# Designing a minibinder for a carboxymuconolactone decarboxylase family protein

The target is a bacterial carboxymuconolactone decarboxylase family protein.

Target sequence: MNLFDTLAVHKRLFWSWLPFSGMLLGGGRIPRQDTEMIILRVAYLCECEYELQHHTRIARRFRLDDVWQQKICSYPDYSGLTHRQEALLQAVDEMVLSRTISDDTWAELAVYLDKKQCVEFAMLVSQYEALATTIATLRIQTDFA

Starting binder: HLTPEERRRELNMDANIELYDLMVPYYRVTPELTEAILSGRASDEDIREILRRMQALRERFERVLEEMRERNAQ

In silico complex, binder last:
Amino acid sequence: MNLFDTLAVHKRLFWSWLPFSGMLLGGGRIPRQDTEMIILRVAYLCECEYELQHHTRIARRFRLDDVWQQKICSYPDYSGLTHRQEALLQAVDEMVLSRTISDDTWAELAVYLDKKQCVEFAMLVSQYEALATTIATLRIQTDFA
Amino acid sequence: HLTPEERRRELNMDANIELYDLMVPYYRVTPELTEAILSGRASDEDIREILRRMQALRERFERVLEEMRERNAQ
């Protein structure tokens, strides 16, 4: 796996990074389906084929089929999303494109996420945006053609 | 019927999924070890069991990566 092999060139950093990433991926308070949706949206907006390739397969395991993934990977279109999904993805869009969110977007996010989940959400989006940048900068190639 | 290349691709896809699954439990063992040591209530055997689980997760993760490298070198 090219990502892990590349990051593991710096072994201490990799083994410090792995628990952090595992927490955001599946150990947090955000439901795993929402986490995978958020990751897909970040990867789509950042044009990170590496993460799209991996998370399209993972997301299917959490009931995000190809029809749902097409809706998630469609900016600035929110058609067919639930109100919760739209609130989450609007916040993702603003974070990736504008580096923060508006007060109105924050208010909608806080309807669906508690305080711990809001911290988790901000960290999750920021981490996957940084990961997309790291992958591009290090020229990490996709694992599958 | 799968070609050798298609079979290699499938094995690597399954290995990738396993690597992501192995990341998730790994976040728990580090704070669990810290709490066990600092609380003073954990037995030596309790601490050794946590260390065995940490080692098993790390070893499995490294083994999956090595299997992928070996397949890709063929």
């Amino acid at each position: 796996m090219n990502l892990f092999d590349t990051l593991a060139v710096h072994k201490r950093l990799f083994w410090s990074w792995l628990p952090f990433s595992g927490m955001l991926l599946g150990g947090g308070r955000i439901p795993r389906q929402d986490t995978e949706m958020i990751i897909l949206r970040v990867a789509y907006l950042c044009e990170c084929e590496y993460e799209l390739q991996h998370h399209t397969r993972i997301a299917r395991r959490f009931r995000l089929d190809d029809v749902w993934q097409q809706k998630i990977c469609s900016y600035p279109d929110y058609s067919g999303l639930t109100h919760r999904q739209e609130a989450l993805l609007q916040a993702v869009d603003e974070m990736v494109l504008s580096r923060t969110i508006s007060d109105d977007t924050w208010a909608e996010l806080a309807v669906y996420l508690d305080k711990k989940q809001c911290v988790e959400f901000a960290m999750l989006v920021s981490q996957y945006e940084a990961l997309a940048t790291t992958i591009a900068t290090l020229r990490i190639q996709t694992d599958f053609a | 019927h799968l070609t050798p290349e298609e079979r290699r691709r499938e094995l690597n896809m399954d290995a990738n999924i396993e690597l992501y699954d192995l990341m998730v439990p790994y976040y728990r063992v580090t704070p669990e070890l810290t709490e066990a040591i600092l609380s003073g209530r954990a037995s030596d055997e309790d601490i050794r069991e946590i260390l065995r689980r940490m080692q098993a997760l790390r070893e499995r993760f490294e083994r999956v990566l090595e299997e992928m490298r070996e397949r890709n070198a063929q």

All structures and binding effects described here are model predictions, not experimental findings.

## Helix 2 and the target's aromatic patch

Round 1 makes F61I in the binder's second helix. The contacts of F61 are unknown, because the model cannot place the starting binder reliably. F61I seems to enhance predicted affinity greatly, and the variant becomes the parent sequence. I61 rests against target F14 and W15, where a compact, branched side chain probably fits better than a bulky ring.

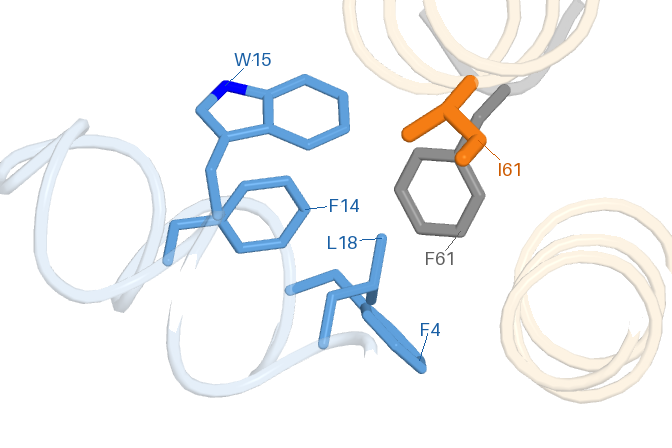
F61I beside target F4, F14, W15 and L18, with the old side chain gray, the new one orange and target residues blue. Dashes in these pictures mark polar contacts in a single prediction; the text goes by what most predictions agree on, which may be fewer bonds.

Round 2 combines I61A and L65Y. In the parent sequence, I61 touches target F14 and W15, and L65 touches target F4 and F14. Under this pair, predicted affinity falls sharply. No reliable placement remains. Alanine may leave a gap and tyrosine may crowd its neighbors, but the effects cannot be separated.

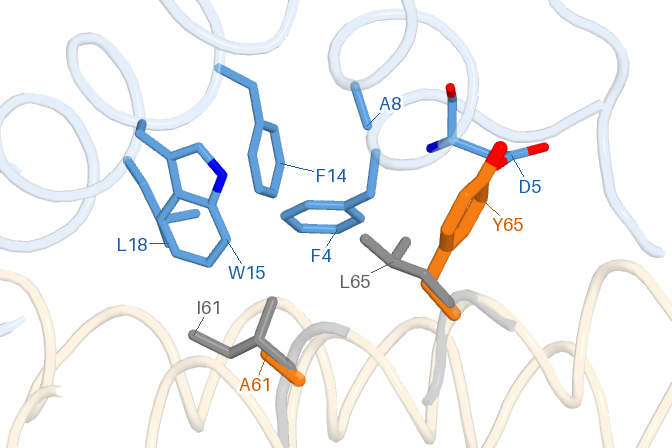
I61A and L65Y, overlaid on the parent's pose, near target F4, F14, W15 and L18.

## Helix 1, from the G22 surface to R57 and R61

Round 3 tries Y27M, where the tyrosine lies across target P19, G22, M23 and G27. The computed verdict is neutral for binding, so the parent sequence stays. Methionine covers the same residues, suggesting that this surface does not require a ring. Elsewhere, binder R69 stops packing against target D5.

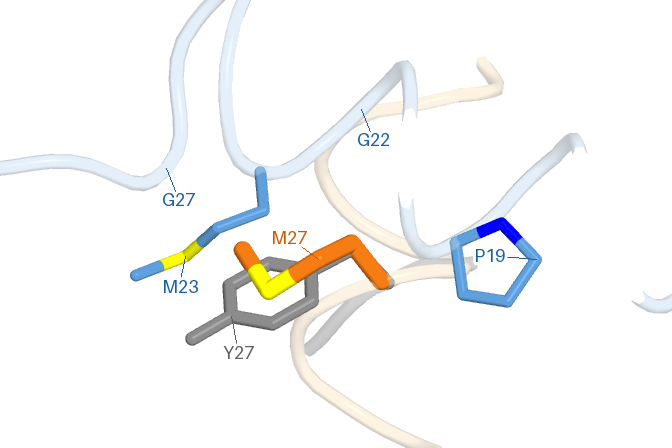
Y27M against target P19, G22, M23 and G27.

Round 4 examines M13S, replacing a methionine that contacts target Q53, H54, R57 and F144. Predicted binding is diminished by it. Serine hydrogen-bonds to R57 and still touches F144, while R57 trades its salt bridge with binder E10 for one with binder D14. The new hydrogen bond apparently cannot replace methionine's broader packing.

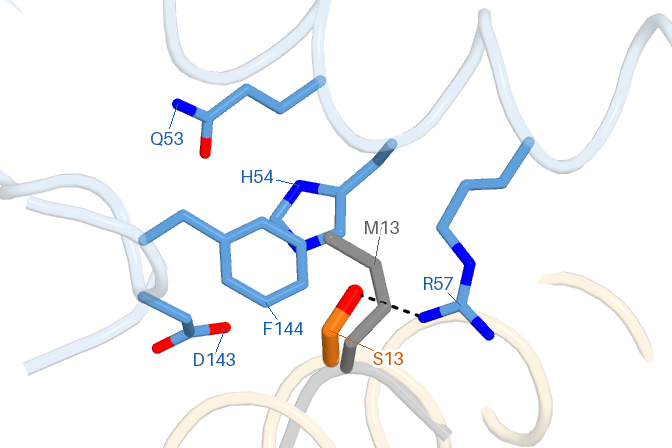
M13S among target Q53, H54, R57, D143 and F144.

Round 5 pairs M13E with L65Y, altering the contacts with target Q53, H54, R57 and F144 and with target F4 and F14, respectively. According to the prediction, the pair makes the binder much worse at holding the target. The model finds no dependable arrangement. Both variants containing L65Y share this fate, which casts suspicion on tyrosine without isolating it.

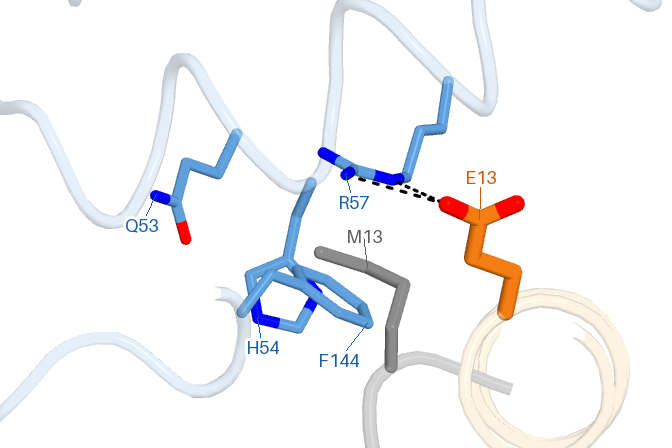
M13E near target Q53, H54, R57 and F144.

Round 6 introduces I17R and L19M. I17 sits against target R57 and I58, and L19 against target F4. For predicted binding, the combination is very harmful. M19 still touches F4, but R17 brings positive charge close to target R61, and binder E10 loses its salt bridge to R57. Repulsion is a plausible cause, outweighing some added packing along helix 2, although L19M may contribute.

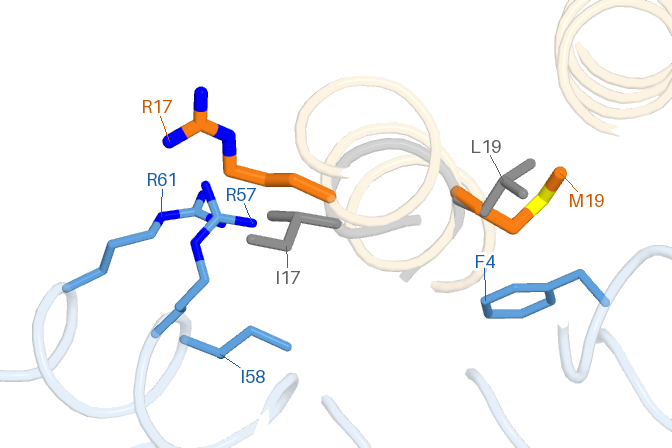
I17R and L19M with target F4, R57, I58 and R61.

Round 7 makes D21N at an aspartate that forms a salt bridge with target R61. D21N seems to diminish modelled affinity. Asparagine is similar in size but uncharged, and it keeps no consistent contact, so the negative charge probably matters here.

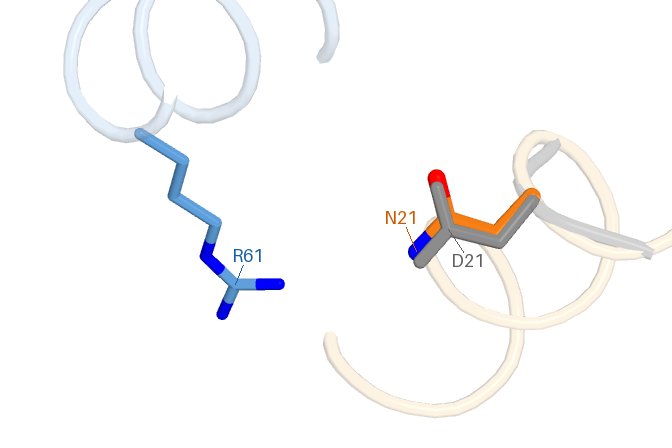
D21N next to target R61.

## The G26 loop and the end of helix 2

Round 8 combines V24I and Y27H. V24 touches target G26, and Y27 covers target P19, G22, M23 and G27. Under these substitutions, predicted affinity goes up, and both enter the parent sequence. I24 also reaches target L25, H27 keeps the tyrosine's partners, and binder R28 loses a hydrogen bond to the G26 backbone. A closer fit is possible, but neither substitution can claim the gain alone.

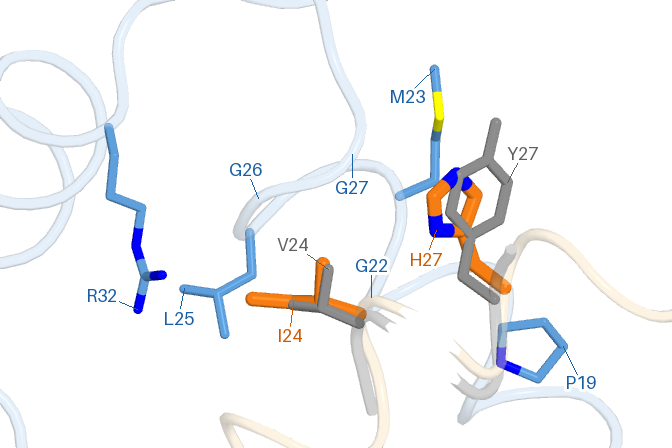
V24I and Y27H along target P19, G22, M23, L25, G26 and G27.

Round 9 tests R58M and N72Q. R58 leans on target W15, while N72 has no lasting partner. The computed verdict is destabilizing for binding. M58 still meets W15, Q72 only grazes target M1, N2 and D5, and binder N16 loses its hydrogen bond to target H54. Arginine may suit the tryptophan ring better, though the contacts leave the cause uncertain.

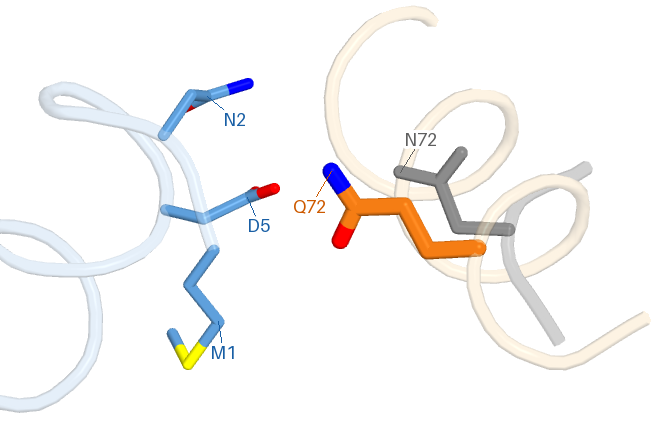
N72Q near target M1, N2 and D5.

Round 10 examines R28K and R69L. R28 now has no regular contact, and R69 forms a salt bridge with target D5. Predicted binding is essentially unaffected, and neither substitution is kept. K28 remains unengaged, while L69 packs against D5. The salt bridge therefore looks dispensable, or packing makes up for it.

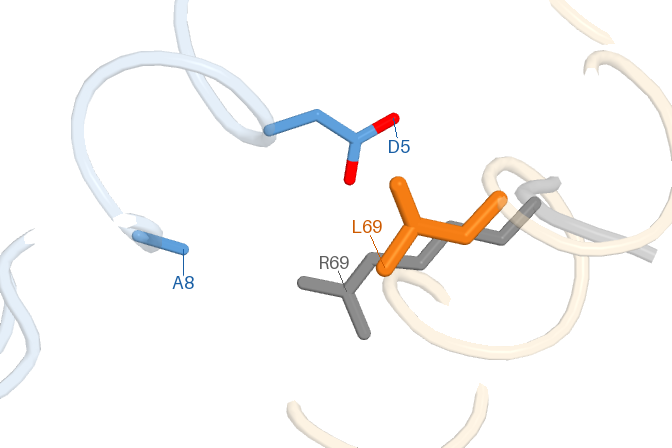
R69L beside target D5 and A8.

Round 11 makes I24K, where isoleucine nestles against target L25 and G26. According to the prediction, I24K makes the binder far worse at holding the target. The complex no longer has a trustworthy pose. A long, charged side chain is probably ill suited to this snug, nonpolar contact.

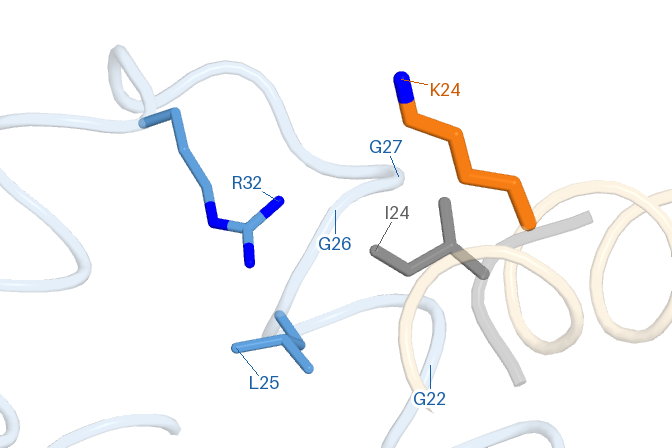
I24K near target G22, L25, G26, G27 and R32.

Round 12 pairs L65A with N72H. L65 contacts target F4 and F14, whereas N72 has no steady partner. For modelled binding, the pair is very harmful. A65 loses both phenylalanines, H72 merely brushes target D143, and several helix 1 contacts rearrange. The missing hydrophobic bulk at 65 is the likelier explanation, though it is not tested alone.

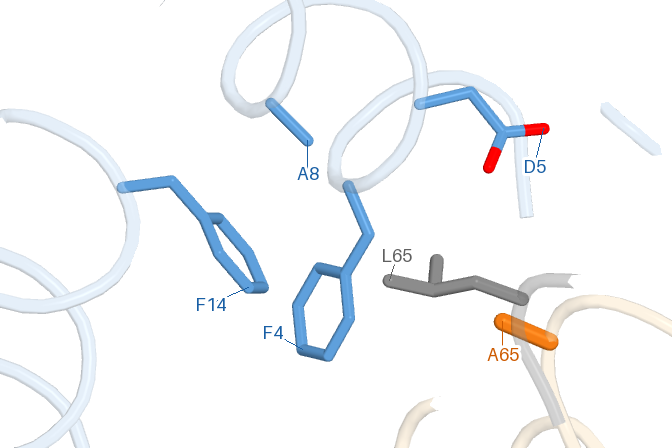
L65A facing target F4, D5, A8 and F14.

## Charged and nonpolar contacts across both helices

Round 13 introduces D21E and I24T. D21 pairs with target R61, and I24 touches target L25 and G26. Together they seem to diminish predicted affinity. E21 preserves the salt bridge, but T24 retains only G26, and binder M23 also loses L25. Poorer packing around the polar threonine may be responsible, although the longer acid could also play a part.

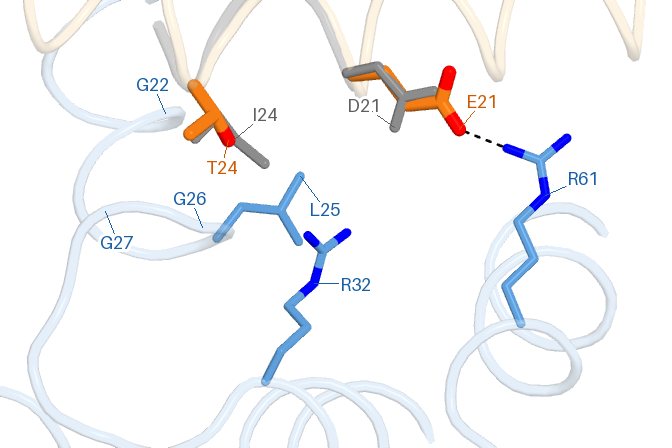
D21E and I24T with target L25, G26 and R61.

Round 14 combines M13E and H27W. M13 contacts target Q53, H54, R57 and F144, and H27 spans target P19, G22, M23 and G27. Under this pair, predicted affinity drops steeply. W27 keeps the same partners. E13 hydrogen-bonds to H54 and touches R57 and F144, but approaches the like-charged target D143, while binder N16 loses its hydrogen bond to H54. Repulsion and lost packing at 13 would fit the earlier rounds, without clearing the tryptophan.

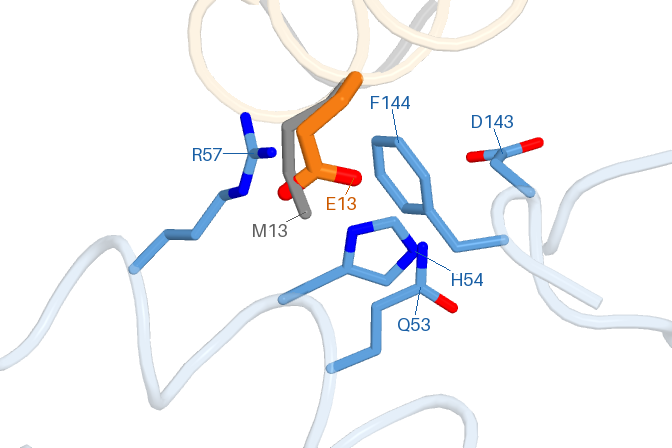
M13E among target Q53, H54, R57, D143 and F144.

Round 15 makes I17E, E62L and L65M. I17 touches target R57 and I58, E62 touches target W15, and L65 touches target F4 and F14. The computed verdict is stabilizing for binding, and all three join the parent sequence. E17 forms salt bridges with target R57 and R61 and still packs against I58. L62 and M65 keep their predecessors' partners, while a few contacts elsewhere lapse, including binder M13 with target F144. Complementary charge at 17 and a nonpolar neighbor for W15 are both plausible benefits, but their shares are unknown.

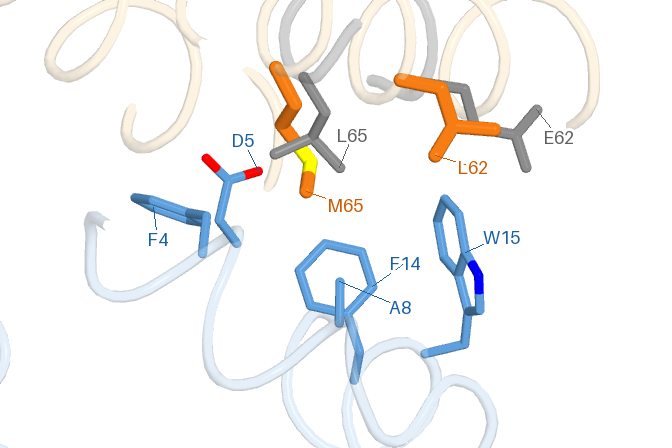
E62L and L65M against target F4, F14 and W15.

Round 16 examines N16M and I24V. N16 rests on target H54, and I24 on target L25 and G26. Predicted binding is about unchanged, so the parent sequence stands. M16 adds contacts with target N2 and F4, with no evident net benefit. V24 reaches both L25 and G26 here, which cautions against crediting isoleucine for the gain in round 8.

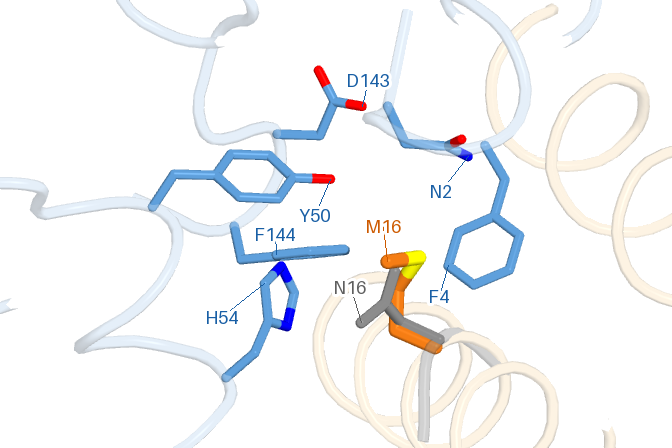
N16M near target N2, F4, Y50 and H54.

## The whole interface

The best design comes from round 15 and carries I17E, V24I, Y27H, F61I, E62L and L65M. It has a confidently modelled interface and is predicted to bind far better than the starting binder.

Final sequence: HLTPEERRRELNMDANEELYDLMIPYHRVTPELTEAILSGRASDEDIREILRRMQALRERILRVMEEMRERNAQ

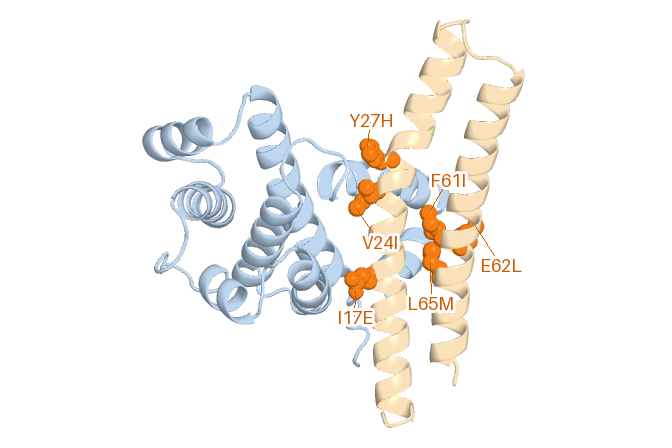
The final complex, with the target pale blue, the binder pale orange and side chains that differ from the start as orange spheres.

On helix 2, the predictions favor medium-sized nonpolar side chains against target F4, F14 and W15: isoleucine at binder position 61, and leucine or methionine at 65, with R58 and L62 also meeting W15. Phenylalanine at 61 fares poorly, as do variants containing alanine at 61 or 65, or tyrosine at 65.

On helix 1, they favor acids facing target R57 and R61, supplied by binder E10, D14, E17 and D21, and disfavor losing the charge at 21 or, probably, placing arginine at 17. Binder position 13 does best with methionine, rather than serine or glutamate. Position 24 suits isoleucine or valine against target L25 and G26, with lysine, and perhaps threonine, to be avoided. Position 27 is more permissive, accepting tyrosine, methionine or histidine.